Replacements in a nanobody against Arabidopsis LPXK

The starting design is a 124-residue nanobody modelled against a patch of helices, strand and loops on the probable mitochondrial tetraacyldisaccharide 4'-kinase (LPXK) of Arabidopsis thaliana. All structures and binding effects here are computed, not measured.

Target sequence: IASSLYGVALQIRRSLYRYSLLQKHRLPVPVISVGNLSWGGNGKTPMVEYISQFLVDSGLTPLILTRGYAGGDEVKMLERHLRGGPVKIGVGANRAATAALFLDKYGCVDSSSLRSFFDLHERAQVWTISEKIGCIILDDGMQHWSLSRDLEIVMLNGLNPWGNGHLMPHGPLREPLLALERADVAVVHHVDLITKQSLRDIENMIQGFKKSIPIFYSKMVPKYLFDVKNARSHVALEALRCASVLCVSAIGSADAFVKSIEMTGAHYVDRLDFSDHHLFEAEDVETMSRRAKGLEHKSNCKPIIVVTEKDYDRDPEILKCLDSYTVLVLCSELQITPILETDVDSFNYTLMKALAAKFYVSS

Starting design: QVQLVESGGGVVQPGRSLRLSCAASGFTFVEIAMAWYRQAPGKQRELVAFISEGGDWTNYADSVKGRFTISRDNSKNTMYLQMNSLKPEDTAVYYCARVKIFETSGKHRIFDYWGQGTQVTVSS

Predicted complex (target, then binder):
Amino acid sequence: IASSLYGVALQIRRSLYRYSLLQKHRLPVPVISVGNLSWGGNGKTPMVEYISQFLVDSGLTPLILTRGYAGGDEVKMLERHLRGGPVKIGVGANRAATAALFLDKYGCVDSSSLRSFFDLHERAQVWTISEKIGCIILDDGMQHWSLSRDLEIVMLNGLNPWGNGHLMPHGPLREPLLALERADVAVVHHVDLITKQSLRDIENMIQGFKKSIPIFYSKMVPKYLFDVKNARSHVALEALRCASVLCVSAIGSADAFVKSIEMTGAHYVDRLDFSDHHLFEAEDVETMSRRAKGLEHKSNCKPIIVVTEKDYDRDPEILKCLDSYTVLVLCSELQITPILETDVDSFNYTLMKALAAKFYVSS
Amino acid sequence: QVQLVESGGGVVQPGRSLRLSCAASGFTFVEIAMAWYRQAPGKQRELVAFISEGGDWTNYADSVKGRFTISRDNSKNTMYLQMNSLKPEDTAVYYCARVKIFETSGKHRIFDYWGQGTQVTVSS
Repeated sequence: IASSLYGVALQIRRSLYRYSLLQKHRLPVPVISVGNLSWGGNGKTPMVEYISQFLVDSGLTPLILTRGYAGGDEVKMLERHLRGGPVKIGVGANRAATAALFLDKYGCVDSSSLRSFFDLHERAQVWTISEKIGCIILDDGMQHWSLSRDLEIVMLNGLNPWGNGHLMPHGPLREPLLALERADVAVVHHVDLITKQSLRDIENMIQGFKKSIPIFYSKMVPKYLFDVKNARSHVALEALRCASVLCVSAIGSADAFVKSIEMTGAHYVDRLDFSDHHLFEAEDVETMSRRAKGLEHKSNCKPIIVVTEKDYDRDPEILKCLDSYTVLVLCSELQITPILETDVDSFNYTLMKALAAKFYVSS
Repeated sequence: QVQLVESGGGVVQPGRSLRLSCAASGFTFVEIAMAWYRQAPGKQRELVAFISEGGDWTNYADSVKGRFTISRDNSKNTMYLQMNSLKPEDTAVYYCARVKIFETSGKHRIFDYWGQGTQVTVSS
């Protein structure tokens, strides 16, 4: 019943915007929305980071807009990754008001310079990074209808794209699947963890709602580790080769995490899974110590405890209480994988072309 | 109606401690980041400490790092500022403020409501 009332509310809101009874704000720079249809493990935050870094490397300063820190382990991780670079991250419930503040404080790249940037970028011409804001990224923006966007990217968890098919609170869907009609690009995340048949089924479902939608694929690729006691010192993945490892996580994709560790060549891999979003307490640290000591006895070597970035960012200090063991944080990056071996377009190229076209038409 | 009511100010000797409280009402406190501001006589208001809605991210002015601790109890709709090792330069009116918009770098913040303030005086 609550899911049905939620569905009616969504339909009313959709109708208000469709018939222009509520207005959308337009911003003077391109706006990219990265969102999802369901909660959990769909790669939204890694995609926001990926796009941000791509834009910086291309010479534009992005502004990321997010609603808040409540339940926002991923926003803490995003800030940690982007700290020290030119990316701006603004927090506020009213995304239009937040955008206005930042555009006033930092300025924005004028429209003629943006047109030149998008028109000339394909020729490998490098633009000097401007301190002015050149693009806005809406973090979790799909359900935020009050801002006009130039590109709607929808992330789907390949392991569980639809949940039970029901809207919140009965199921994990935030909108009906029909909302895919609003998407300009779909990205299926965790493609390395699903069968080709499952991937085909997901593609067919997406194309059932929007036939011509570009579909891309993504996965998380481990890159390095760092010690919780020295976050600035990177440790190569090879440090886990032939080691005994205790994987500790409180995330929705614990199997993906453990598989990543197994692929490093670790000799023994044990796991201690907590519920998603669990905040570690002193009792949990004791449990980790006991489990590590058991593994040490079984394997005849001192194990390395490995956690995820999300678990670290929730409470970096609690993990330092494991004085007797090395505790490392696995750091992964999102990788876009093309569909076809002869694919002449990449995600980055498609992104830039779509922004160039929509900017001229939308402006 | 949003209300922010500060308490716990007073006159103390240097090196002593005070704990300020900010009782909040009229909004969903658990969803909103909060801050402490202060204004010394003849000076502009300055940020003292910031705390996220969940309490797990905090930020401090350099002049108070290591001495002041911001916290919140979302069940009581109350924010706190524990001020240790007080110095004469900490003398100011301390304001509780509700955060509307902020940049994660700490460079820009917008507040939409302030309390009336509580006086803290550090003198021998």

Numbering runs sequentially along each chain. In the binder's CDR3, Phe102 and Thr104 form backbone hydrogen bonds with target strand residues Val91 and Ile89, while Ile101, Glu103, His108 and Ile110 lie against the target helix spanning Ala97 to Tyr106. In CDR2, Glu53 meets target Tyr69, and Asp56 forms a salt bridge with target Lys76.

Binder His108 rests on target Lys105 and Tyr106, hydrogen-bonding to the latter. Which way, if any, does H108Y move binding? Predicted binding improves, and this candidate becomes the current lead. Tyr108 lies against target Leu101, Phe102 and Lys105 and hydrogen-bonds to the Leu101 backbone. Its longer reach probably suits this helix face.

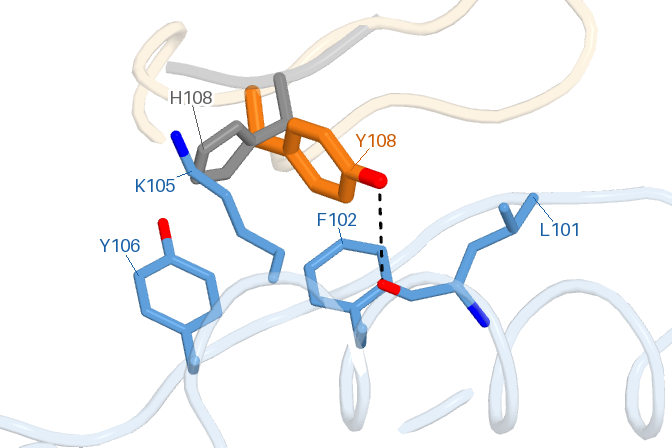
H108Y, with the old side chain in gray, the new in orange, and target Leu101, Phe102, Lys105 and Tyr106 in blue. Dashes in these pictures mark polar contacts in a single prediction; some don't hold up in repeat predictions, and the text doesn't count them.

Binder Thr104 touches target Ile89 and pairs with its backbone. Does T104M strengthen binding? No, modelled binding weakens. Methionine keeps the pairing and reaches target Val75, Glu79 and Val91, but CDR2 loses packing against target Gly68, Val75 and Lys76. The longer side chain may nudge that loop away.

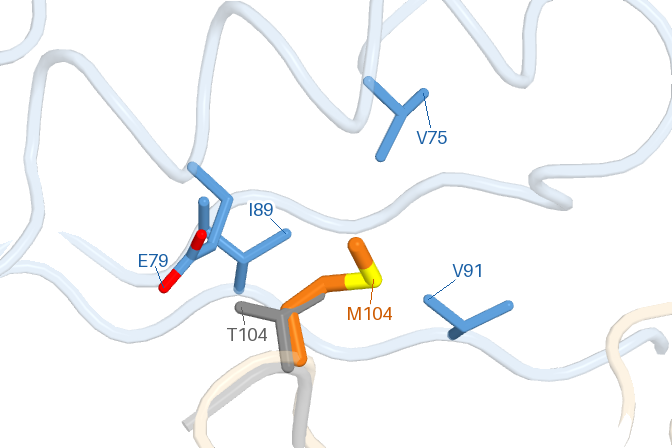
T104M with target Val75, Glu79, Ile89 and Val91.

Binder Ile32, in CDR1, only grazes target Ala93. Is the I32W candidate a better binder than the current lead? No, it is predicted to be about equal, so isoleucine stays. Tryptophan settles against Ala93, but binder Lys100 leaves target Leu101, and binder Asp56 nears the like-charged target Asp73. These changes may cancel out.

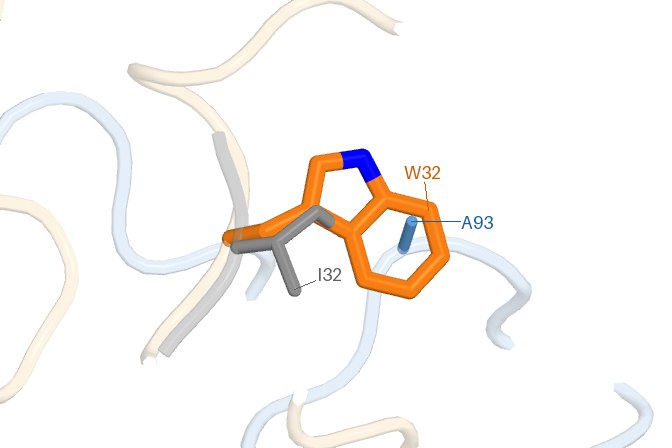
I32W with target Ala93.

Binder Lys100, in CDR3, leans on target Leu101. What effect does K100H have? An unfavourable one: computed binding suffers. Histidine merely brushes target Val91 and Gly92, and CDR2 loses some packing. A short, rigid ring seems a poor substitute for lysine's flexible hydrocarbon stem.

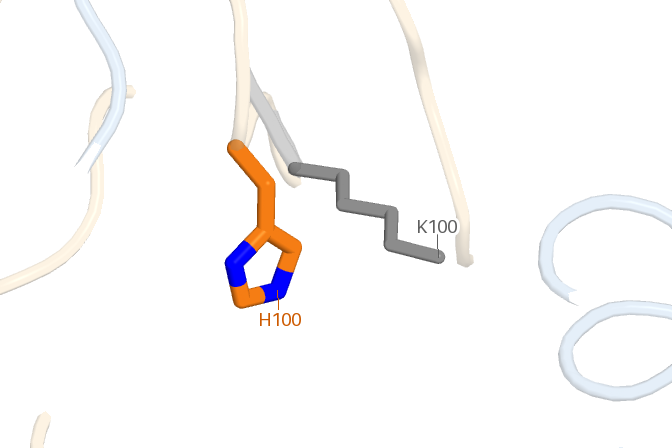
K100H, with the earlier binder superimposed on the new pose and no target residue near enough to draw.

With binder Ile32 still just skimming target Ala93, how does I32Y shift binding, if at all? Predicted binding improves slightly, and the replacement is kept. Tyr32 sits against Ala93 with other contacts unchanged. Tyrosine may supply the same packing as tryptophan without disturbing the rest of the interface.

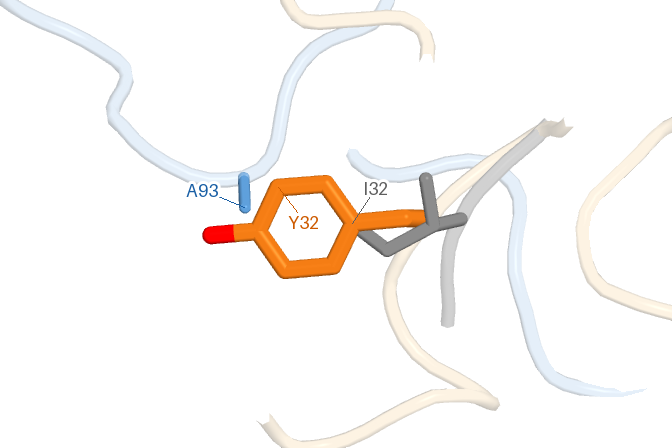
I32Y with target Ala93.

Binder Asp56 hydrogen-bonds through its backbone to target Lys76. Does D56W tighten binding? No, modelled binding stays about the same, and aspartate remains. Tryptophan spreads over target Gly72, Asp73, Lys76 and Arg314, but covering such a charged surface with a largely nonpolar ring probably earns little.

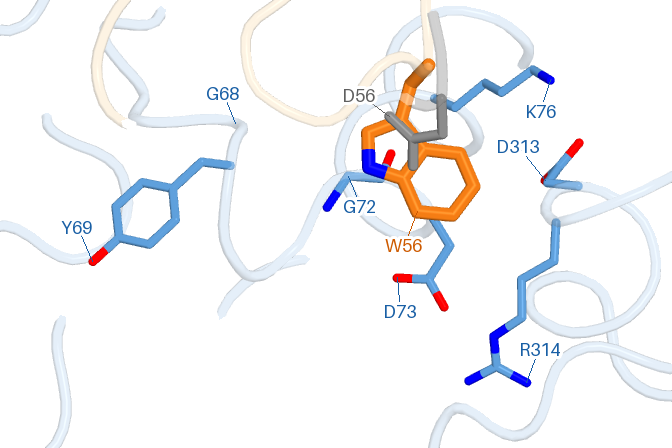
D56W with nearby target residues, including Gly72, Asp73, Lys76 and Arg314.

Binder Lys100 still rests against target Leu101. Would you agree that the K100N candidate outdoes the current lead? It does not; predicted binding is far worse. No reliable bound arrangement emerges, so there are no contacts to interpret. Together with the histidine result, this suggests that lysine's length, or perhaps its charge, matters.

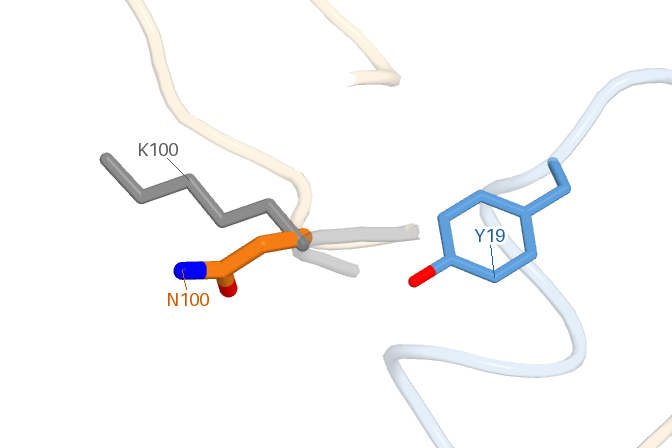
K100N, with the earlier binder superimposed on the new pose and target Tyr19 drawn.

Binder Ile110, in CDR3, has no consistent target contact in the current lead. How would you characterise I110V? It is mildly favourable: computed binding improves slightly, and valine is carried forward. Val110 also lacks a lasting contact, but binder Asp56 regains its salt bridge with target Lys76. The benefit may be indirect, through the way CDR3 sits.

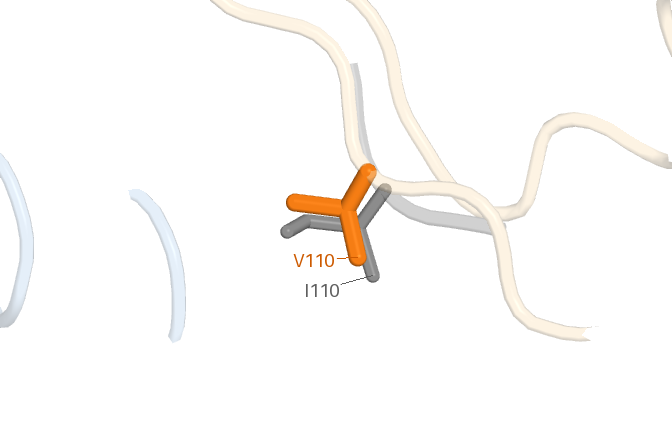
I110V, with no target residue near enough to draw.

Binder Phe102 lies against target Val91 and pairs with its backbone. In which direction, if either, does F102M take binding? Predicted binding deteriorates. Methionine keeps the backbone bond but loses the packing, and the Asp56 salt bridge and Tyr108 hydrogen bond from the binder also disappear. New contacts with target Tyr69 apparently cannot compensate, suggesting that a flat ring is valuable here.

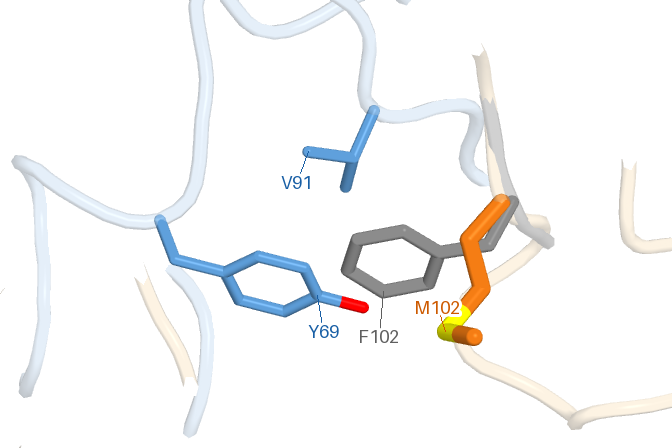
F102M with target Tyr69 and Val91.

Binder Gly54, in CDR2, makes only glancing contact with target Gly71. Does G54F strengthen binding? No, binding is expected to weaken. The ring meets target Tyr69 and Ala70, but binder Trp57 loses its packing against target Lys76 and Glu79. Glycine's small size or backbone freedom may help Trp57 stay seated.

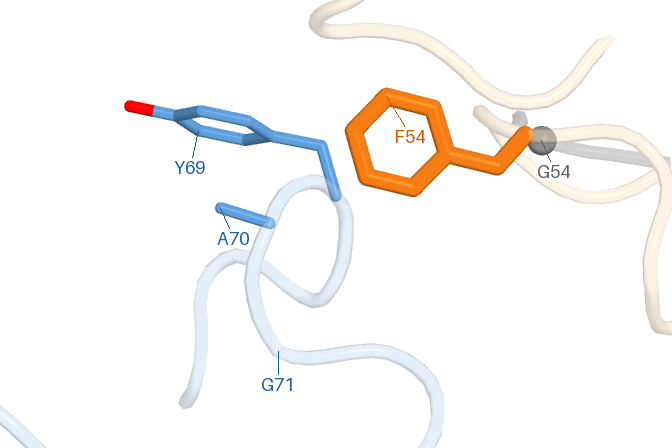
G54F with target Tyr69, Ala70 and Gly71.

Binder Val110 has no regular partner on the target. Is it fair to call the V110L candidate a better binder? No, it is predicted to bind far worse, and its placement on the target is uncertain. Contacts do not explain this. Valine and isoleucine both branch next to the backbone, unlike leucine, which may matter for the shape of CDR3.

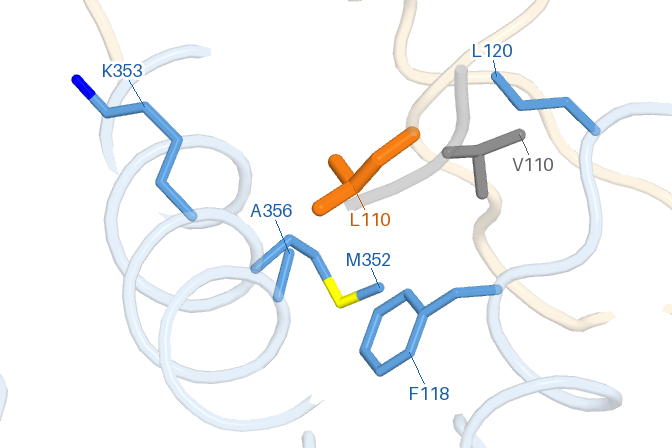
V110L, with the earlier binder superimposed on the new pose and target Phe118, Leu120, Met352, Lys353 and Ala356 drawn.

Binder Asp56 now engages target Lys76 through packing, a salt bridge and a backbone hydrogen bond. What does D56W do in this setting? It is neutral: modelled binding is essentially unaltered, and the current lead stands. Tryptophan keeps the backbone bond and reaches target Leu279 and Arg314, seemingly an even trade for the salt bridge.

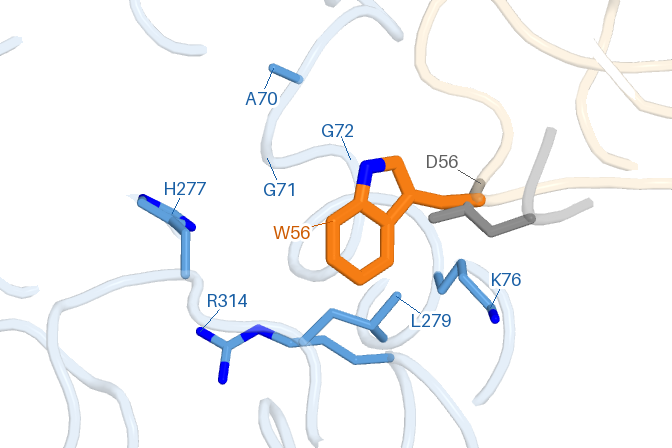
D56W with nearby target residues, including Lys76, Leu279 and Arg314.

Binder Phe102 retains its packing and backbone pairing with target Val91. Which way, if any, does binding go with F102W? Predicted binding improves, and this candidate becomes the current lead. Trp102 preserves both interactions, although binder Asp56 loses its salt bridge. The broader ring may cover Val91 better, but the contacts alone do not explain the gain.

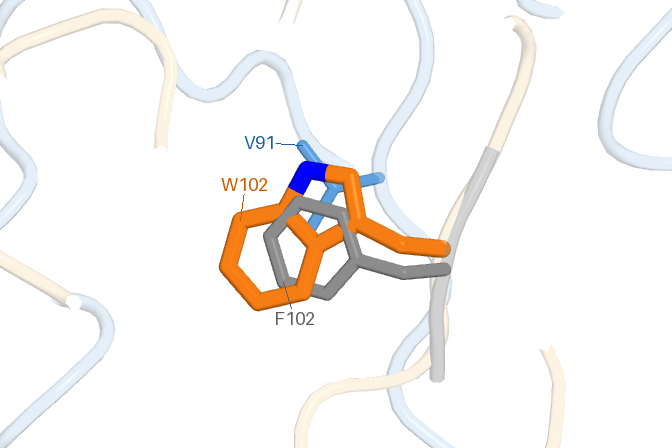
F102W with target Val91.

Binder Asp56 still touches target Lys76 and bonds to it through the backbone. Does D56Y make binding stronger? No, computed binding stays about level, so aspartate is retained. Tyrosine keeps that bond, contacts target Asp73, Leu279 and Arg314, and hydrogen-bonds to the backbone of target His277. As with tryptophan, extra contact in this polar area seems to add little.

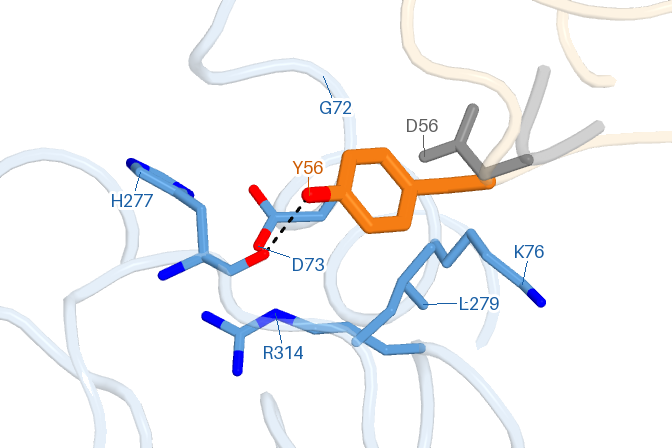
D56Y with target Gly72, Asp73, Lys76, His277, Leu279 and Arg314.

The best candidate overall combines H108Y, I32Y, I110V and F102W. It is predicted to bind far better than the starting design, with a confidently modelled interface.

Final design: QVQLVESGGGVVQPGRSLRLSCAASGFTFVEYAMAWYRQAPGKQRELVAFISEGGDWTNYADSVKGRFTISRDNSKNTMYLQMNSLKPEDTAVYYCARVKIWETSGKYRVFDYWGQGTQVTVSS

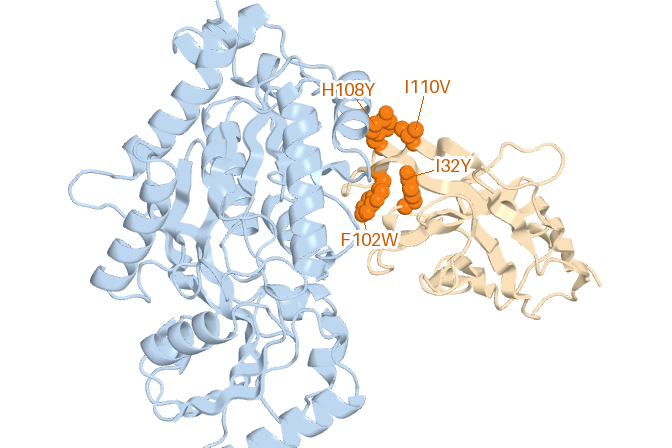
The final complex, with the target in pale blue, the binder in pale orange and side chains that differ from the start as orange spheres.

The predictions favour a binder whose CDR3 grips both strand and helix. At the strand, binder positions 102 and 104 pair with the backbones of target Val91 and Ile89, and do best with a large aromatic and a compact threonine, respectively. Binder Lys100, Ile101, Glu103 and Tyr108 cover the target helix around Leu101, Phe102 and Tyr106 with nonpolar packing and hydrogen bonds. In support, the models favour binder Tyr32 against target Ala93, valine at binder position 110, and binder Trp57 left seated on target Val75, Lys76 and Glu79. Binder position 56 accepts aromatics without predicted gain. The predictions argue against histidine or asparagine at binder position 100, methionine at 102 or 104, leucine at 110 and a bulky ring at 54.